Engineer: Which surface of the target, PqqD family protein from Alphaproteobacteria, does this antibody cover?

Analyst: Two neighbouring areas. The light chain mostly meets a helix rich in acidic residues, with an arginine and an alanine among them. The heavy chain mostly meets the loop near the start of the target and a strand near its end. Structures and binding outcomes alike are computed by a prediction model, not measured in a lab.

Engineer: These are the sequences, with residues numbered straight along each chain.
Target: MTAPSFAPDTRLTQTVGVVAAEMDGETVMMDIDKGVYFAITGTGSQIWAAMDSPATLEEIVAELRREFDTSDVEDLERTVAEFVDKLLSNGLVTAAN
Starting design: VH: DVQLQESGPSLVKPSQTLSLTCSVTGDSINFNALSWIRKFPGNRLEYMGYVDRNGDTNYNPSLKSRISITRDTSKNQYYLDLNSVTTEDTATYYCANFSLEYWGQGTLVTVSA VL: DIVLTQSPATLSVTPGNSVSLSCRASQSISFYLHWYQQKSHESPRLLIKYAETLLSGIPSRFSGSGSGTDFTLSINSVETEDFGMYFCQQAYSAPPTFGGGTKLEIK

A model of the two together, with the target as the first chain:
């Protein structure tokens, strides 16, 4: 059984109906139905891109650790989880089964 | 902002089906899944299950096949049906969003003869 | 299912004093622990996510700590509006489960 709340084994993917483009070093995302846009940079763009195909939090963190020599794994995982929560709150990513 | 409101009967007889509605207003794009949670007398909380944006469901095994969670996409409404209730199903019932951050006000359902 | 045990069941405090509420998990849940407040006749209000992250709009006198199996919610200088029930909830594995609650009441 997959939990609906954000958990480490929840598979997450970019929301259908949200389009994104790279502009001036930013990822700009637009909700076509609402006409609202969002912009993110740096590690946030990498987290977003990692969910182009369904991914778990663990998989996203593993990808970031390969690219960045980071400190405590728990701190990185928590930071990623909090950012993904913001993406979920804004409807930019969804849970996938 | 998302707002949730439960509605339905406050009294249900044993062996009947408890049926509740959750009405959602506000920004529907943020609504990946709608969950139902209940709080028993004595303050025990139980997660009941969810329905996602595709209509797929996932239920707490403790409720087995007694529970059904459905949605009406045209009305932004979600429904809970709990079959064959007993007095042990007396509780306050809440609907909540995917992350359990936004909760309805709750509705008390008493199961009594 | 993961069992969360909250202690004490009831905590009596004079406003202005500080308190700590405990939540212990039956197995490691890393940092996947959330805290809720529920006052009489209200719905649960999320205070803290991921053991220590305070939600926007929650007073800074609230803080969370812990990882693994032992978690603490702290309230520095309790105010009269803080009285009510407090619940922990794990988001580590399905089904999500809640602690039995701690009632914070005026001494």
């Amino acid at each position: 059984m997959t939990a609906p709340s954000f958990a480490p084994d929840t598979r997450l993917t970019q929301t259908v109906g949200v389009v994104a483009a790279e502009m001036d070093g930013e990822t700009v995302m637009m909700d076509i139905d609402k006409g609202v846009y969002f912009a993110i940079t740096g590690t946030g763009s990498q987290i977003w891109a990692a969910m182009d195909s369904p991914a778990t939090l663990e998989e996203i963190v593993a990808e970031l650790r390969r690219e960045f020599d980071t400190s405590d794994v728990e701190d990185l995982e928590r930071t990623v989880a909090e950012f993904v929560d913001k993406l979920l709150s804004n409807g930019l990513v969804t849970a996938a089964n | 902002d998302v707002q949730l409101q439960e509605s339905g009967p406050s009294l249900v007889k044993p062996s009947q089906t408890l049926s509740l509605t959750c009405s959602v207003t506000g920004d529907s794009i943020n609504f990946n899944a709608l969950s139902w949670i209940r709080k028993f007398p004595g303050n025990r909380l139980e997660y009941m299950g969810y329905v996602d944006r595709n209509g797929d469901t996932n239920y707490n095994p403790s409720l087995k096949s007694r529970i059904s969670i459905t949605r009406d996409t045209s009305k932004n409404q979600y429904y809970l049906d709990l079959n064959s209730v007993t007095t042990e199903d007396t509780a306050t019932y809440y609907c909540a969003n995917f992350s359990l951050e936004y909760w309805g006000q709750g509705t008390l359902v008493t199961v009594s003869a | 299912d993961i069992v969360l045990t909250q202690s004490p069941a009831t905590l009596s405090v004079t406003p202005g004093n500080s308190v700590s509420l405990s939540c212990r998990a039956s197995q490691s849940i890393s940092f996947y622990l959330h805290w809720y407040q529920q006052k009489s006749h209200e719905s649960p209000r999320l205070l803290i996510k991921y053991a220590e992250t305070l939600l926007s709009g929650i007073p800074s006198r609230f803080s969370g700590s812990g990882s693994g199996t032992d978690f603490t919610l702290s309230i520095n200088s309790v105010e009269t509006e803080d009285f009510g029930m407090y619940f922990c909830q794990q988001a580590y594995s399905a089904p999500p489960t809640f602690g039995g609650g701690t009632k914070l009441e005026i001494k």
The first step pairs S to T at position 99 of the heavy chain, in CDR-H3, with Y to F at position 50 of the light chain, in CDR-L2. Gain, loss or neutral for binding?

Analyst: A predicted gain, so both edits carry forward. Heavy S99 has no steady contact, while T99 lightly touches the target's F6, D85, L88 and S89. Light Y50 gives up its side-chain hydrogen bond to the target's D85, but F50 still lies against R78, A81, E82 and D85, and its backbone bond to R78 remains. The added methyl at heavy 99 may help, though the pair cannot be separated.

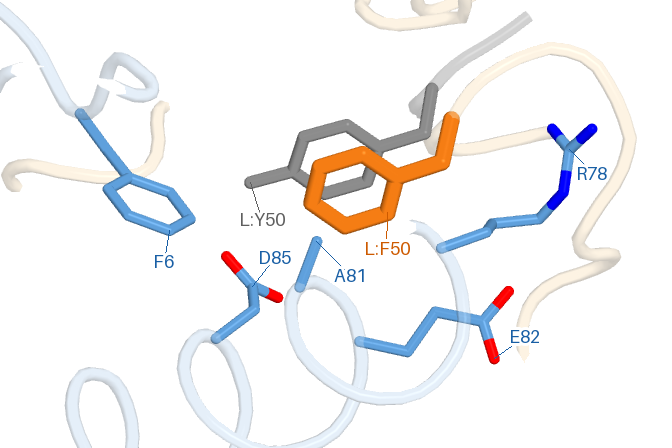
Light Y50F, with the old side chain in gray, the new one in orange and the target's F6, R78, A81, E82 and D85 in blue. In every panel, a dashed line is a polar contact in that particular model; the text goes by what most predictions agree on, which may be fewer bonds.

Engineer: Next come three edits: N to D at position 32 and T to F at position 99 of the heavy chain, and T to E at position 53 of the light chain. Does binding improve on the best design so far?

Analyst: No, predicted binding declines sharply, and the model finds no dependable arrangement for the complex. Before the step, heavy N32 hydrogen-bonds to the backbone of the target's L88 and V93, and light T53 bonds to E82. A likely contributor is charge: a glutamate at light 53 would face the acidic E82. The three edits are not tested apart, so the blame stays shared.

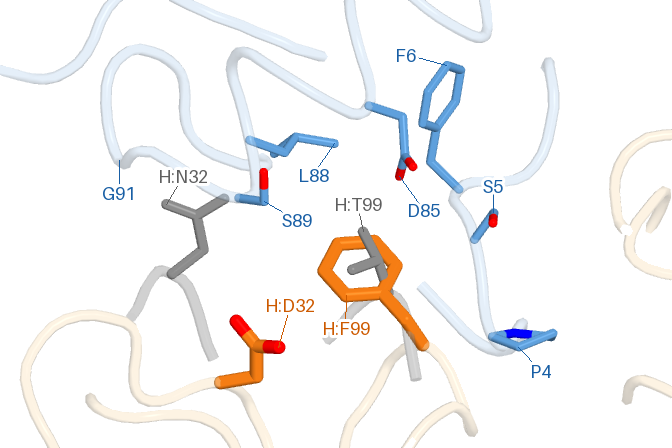
Heavy T99F and N32D near the target's P4, S5, F6, D85, L88, S89 and G91.

Engineer: Now Y to F at position 50 of the heavy chain, in CDR-H2, with F to S at position 31 of the light chain, in CDR-L1. Is binding preserved, improved or reduced?

Analyst: Reduced, by prediction, and the binder settles in a different pose. Heavy Y50 lightly touches the target's T2, A3 and P4; F50 lands on V19, M30 and I32 instead. Light F31 rests on E77, R78 and A81, whereas S31 finds nothing steady. Losing that large nonpolar side chain may matter, but this step alone cannot say which edit does the harm.

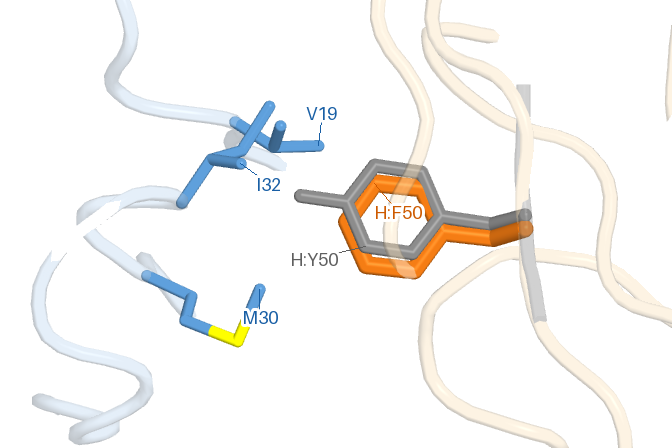
Heavy Y50F, with the old binder laid onto the new pose, near the target's V19, M30 and I32.

Engineer: Then D to G at position 52 of the heavy chain and Y to H at position 32 of the light chain. Does this version hold less affinity than the best design so far?

Analyst: No, the predicted affinity is about the same, and the best design so far stays as it is. Heavy D52 only grazes the target's N97, and G52 makes no steady contact. Light Y32 touches P8 and L57 and hydrogen-bonds to E77; H32 keeps only P8. Histidine is still an aromatic ring, which may be enough here.

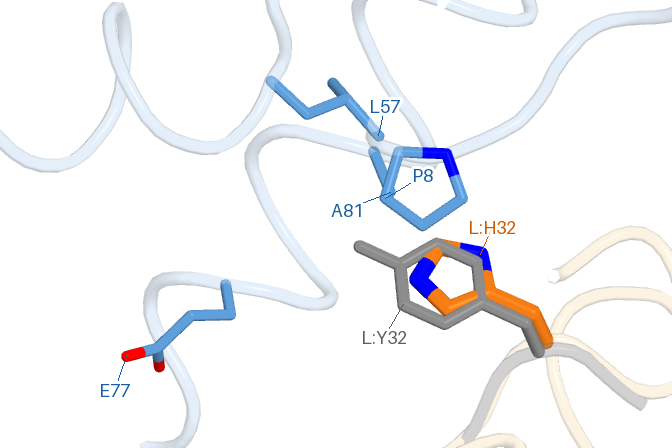
Light Y32H near the target's P8, L57, E77 and A81.

Engineer: F to S at position 31 of the light chain comes back, this time by itself. Gain, loss or neutral?

Analyst: A large predicted loss, with no reliable placement of the complex. Light F31 covers the target's E77, R78 and A81. Serine is small and polar, so it probably cannot replace that nonpolar contact. Because the edit stands alone, the predicted harm belongs to it.

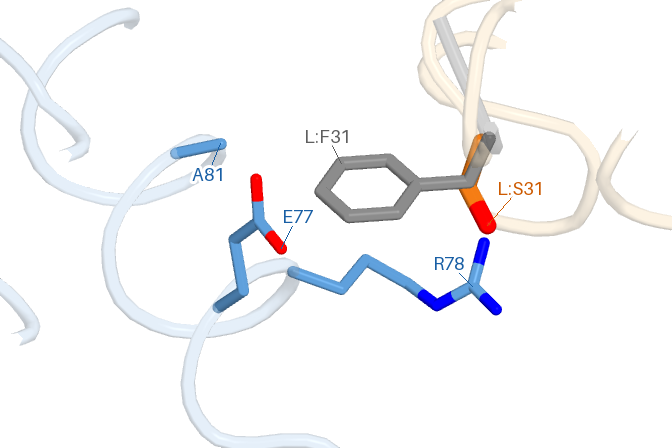
Light F31S, with the variant laid onto the earlier design's pose, near the target's E77, R78 and A81.

Engineer: The same light position now goes from F to I, alongside F to W at position 98 of the heavy chain, in CDR-H3. Does this beat the best design so far?

Analyst: No, predicted binding is on a par, so neither edit is kept. Light I31 still meets the target's E77 and R78 but leaves A81. Heavy F98 sits on P4, S5 and L88; W98 spreads over T2, F6, T10, L88 and A95. Isoleucine is nonpolar, as phenylalanine is, which may explain why it is tolerated where serine is not.

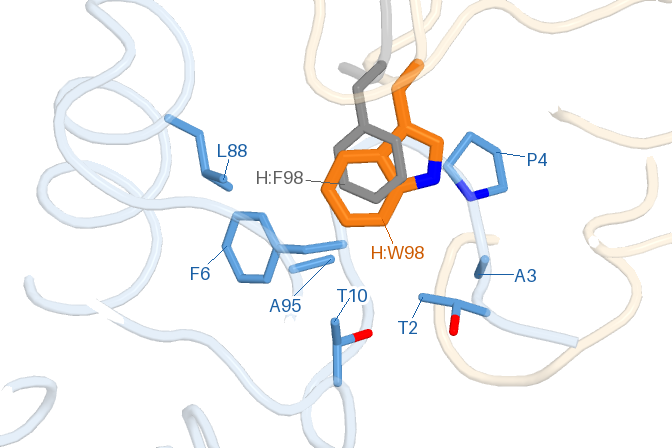
Heavy F98W near the target's T2, A3, P4, F6, T10, L88 and A95.

Engineer: P to V at position 96 of the light chain, in CDR-L3, is a single edit. Is binding preserved, improved or reduced?

Analyst: Preserved, in the model's view, and the best design so far is unchanged. Both P96 and V96 rest against the target's P4. One modest nonpolar side chain replaces another, so a similar result is plausible.

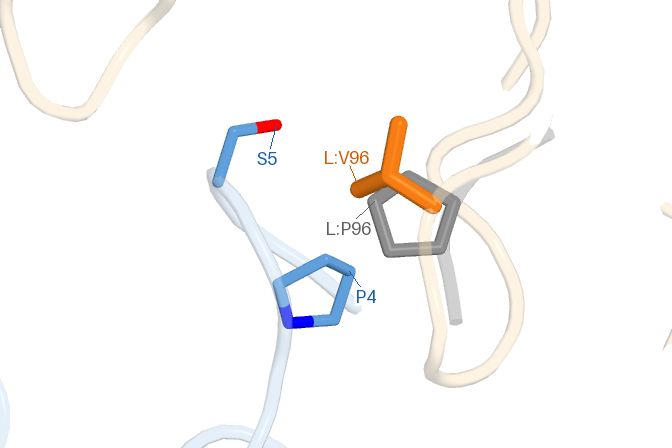
Light P96V near the target's P4 and S5.

Engineer: Back to position 98 of the heavy chain, now F to I alone. Does the variant hold less affinity than the best design so far?

Analyst: No, it is predicted to hold more, and I98 carries forward. This is surprising from its own contacts: F98 meets the target's P4, S5 and L88, while I98 keeps only L88. Its neighbour, heavy T99, now sits firmly against D85 and S89. Perhaps the smaller side chain gives T99 room, but the contacts do not prove it.

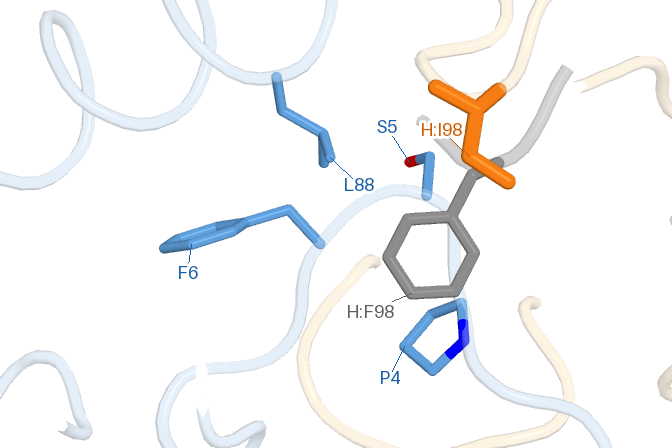
Heavy F98I near the target's P4, S5, F6 and L88.

Engineer: Three edits follow: I to L at position 29, in CDR-H1, and N to Y at position 58, in CDR-H2, of the heavy chain, plus A to T at position 91 of the light chain, in CDR-L3. Gain, loss or neutral?

Analyst: A predicted gain, and all three carry forward. Heavy L29 now lies on the target's V36, with a backbone hydrogen bond to K34. Heavy Y58 covers T2 and P4, where N58 reaches only T2, and light T91 rests on F6. Elsewhere, heavy N32 bonds to the backbone of N90 and heavy Y50 to that of S5. Tyrosine's larger aromatic surface may help at heavy 58, but no single edit earns the credit.

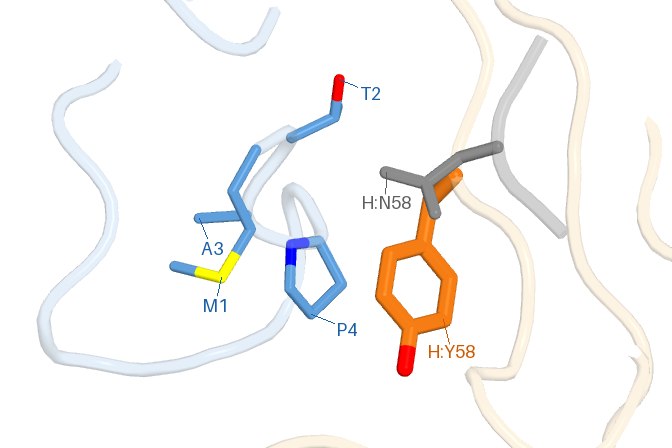
Heavy N58Y near the target's M1, T2, A3 and P4.

Engineer: G to D at position 55 of the heavy chain, in CDR-H2, is next. Is binding better than in the best design so far?

Analyst: No, it is predicted to be about equal, so G55 stays. Neither residue has a steady contact with the target, which probably explains the small effect. Heavy N32 does lose its bond to the backbone of N90, and heavy R53 comes near the like-charged K34, without a clear predicted cost.

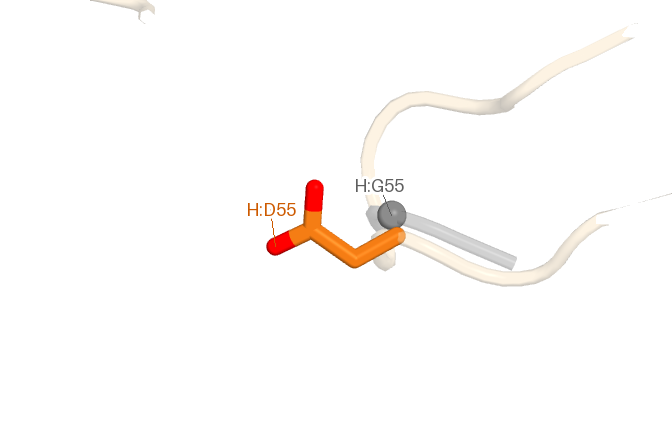
Heavy G55D, with no target residue close enough to be drawn.

Engineer: Now R to S at position 53 of the heavy chain, with F to Y at position 50 and E to D at position 52 of the light chain. Is binding preserved, improved or reduced?

Analyst: Reduced, by prediction, and none of the three is kept. Heavy R53 forms salt bridges with the target's D31 and D33 and lies on T15; S53 only brushes T15, G91 and T94. Light Y50 gains a hydrogen bond to D85, and light D52 keeps the salt bridge to R78 but covers it less. Losing the positive charge opposite two acids is a reasonable suspect, though the edits come together.

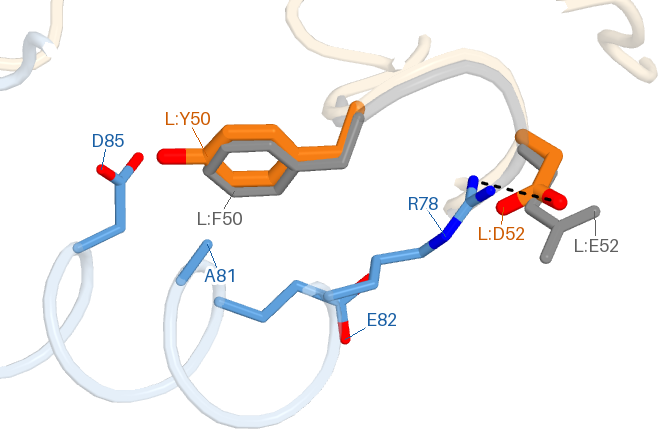
Light F50Y and E52D near the target's R78, A81, E82 and D85.

Engineer: Another three: N to L at position 30 and T to Y at position 99 of the heavy chain, and F to W at position 31 of the light chain. Does this version hold less affinity?

Analyst: Yes, far less is predicted, and the complex has no trustworthy pose. Beforehand, heavy N30 lightly touches the target's V36, F38, S89 and N90, heavy T99 sits on D85 and S89, and light F31 covers E77, R78 and A81. Bulk at heavy 99 is one suspect, since F there also appears in a failed set, but the contacts cannot settle it.

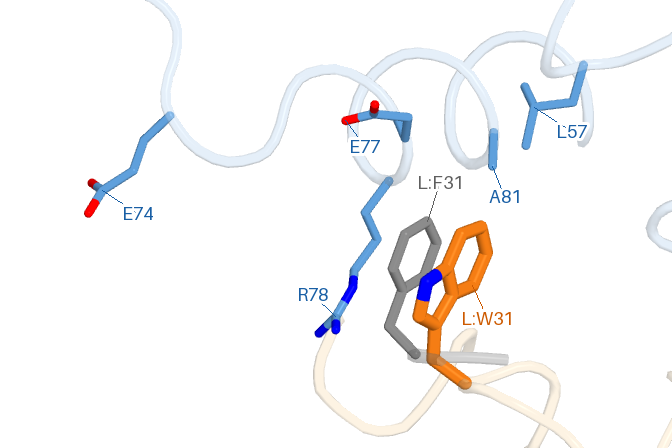
Light F31W near the target's L57, E74, E77, R78 and A81.

Engineer: Y to H at position 92 of the light chain, in CDR-L3, stands alone. Gain, loss or neutral?

Analyst: Neutral, as predicted, and Y92 stays. Y92 rests on the target's P8, while H92 makes only light contact with A7 and P8. Heavy Y58 also loses its hold on T2. The aromatic ring that histidine keeps may be sufficient at this spot.

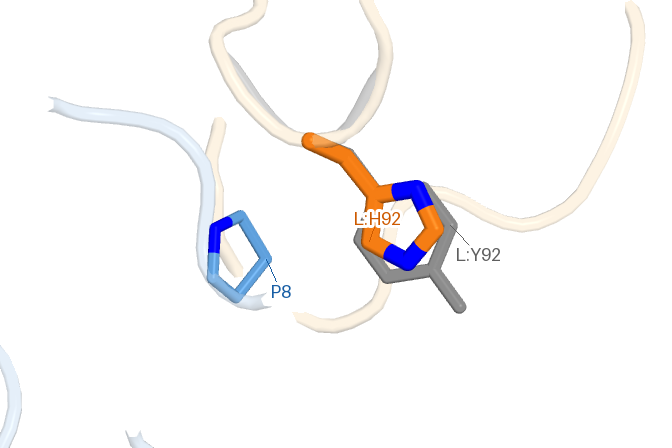
Light Y92H near the target's P8.

Engineer: Position 32 of the light chain returns, now Y to K by itself. Does it improve on the best design so far?

Analyst: No, predicted binding drops heavily, and no dependable pose remains. In the best design so far, Y32 covers the target's P8, L57 and A81. Lysine is charged and has no ring, so it is probably a poor match for these nonpolar neighbours.

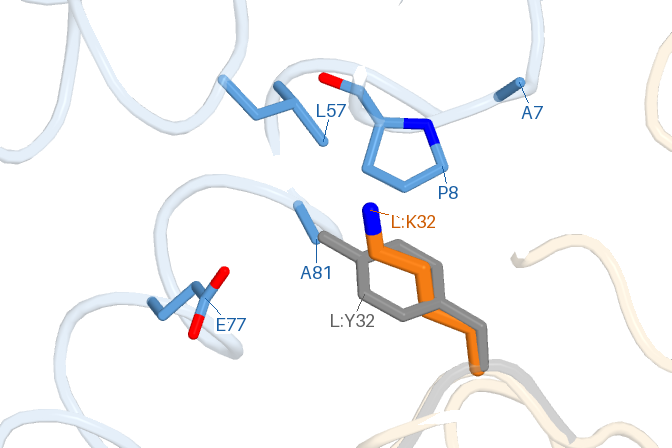
Light Y32K, with the variant laid onto the earlier design's pose, near the target's A7, P8, L57, E77 and A81.

Engineer: F to I at position 31 of the heavy chain, in CDR-H1, joins F to Y at position 50 of the light chain. Is binding preserved, improved or reduced?

Analyst: Preserved, according to the model, so neither edit is adopted. Heavy 31 bonds to the target's K34 through its backbone with either residue, which may be why the swap is tolerated. Light Y50 regains the hydrogen bond to D85 and contact with R78, yet no overall predicted gain follows.

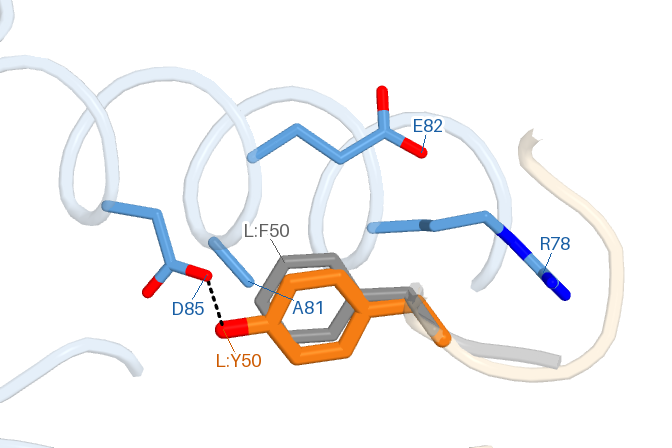
Light F50Y near the target's R78, A81, E82 and D85.

Engineer: Which design stands at the end?

Analyst: The one with L29, Y58, I98 and T99 in the heavy chain and F50 and T91 in the light chain. It is predicted to bind far better than the starting design, with a confidently modelled interface.
Final design: VH: DVQLQESGPSLVKPSQTLSLTCSVTGDSLNFNALSWIRKFPGNRLEYMGYVDRNGDTYYNPSLKSRISITRDTSKNQYYLDLNSVTTEDTATYYCANITLEYWGQGTLVTVSA VL: DIVLTQSPATLSVTPGNSVSLSCRASQSISFYLHWYQQKSHESPRLLIKFAETLLSGIPSRFSGSGSGTDFTLSINSVETEDFGMYFCQQTYSAPPTFGGGTKLEIK

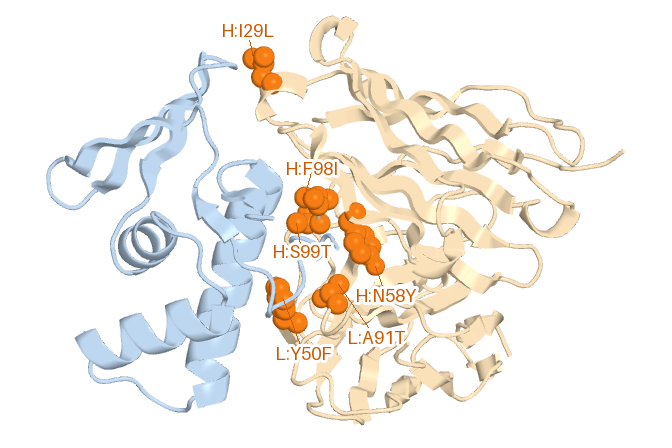
The whole final complex, with the target in pale blue, the binder in pale orange and the side chains that differ from the start as orange spheres.

Engineer: What does this target want from a binder?

Analyst: On the helix, the predictions favor a sizeable nonpolar side chain at light 31: F serves, I appears tolerated, and S fails alone. Light 32 favors an aromatic ring over lysine. Light 50 accepts F or Y. Light K49 and E52 pair with the target's D85 and R78, so those charges are worth keeping. Light T53 bonds to E82, and adding an acid there looks risky.

On the heavy side, I at 98 is favored over F, and a small T at 99 looks safer than F or Y, though neither was tried alone. R53 suits the acidic D31 and D33, N32 bonds to the target's backbone, and L29 and Y58 add nonpolar contact, all with shared credit or blame. Light 92 and 96, beside the target's prolines, tolerate modest changes. What to avoid, then, is small polar or charged side chains in the nonpolar spots, and acids facing acids.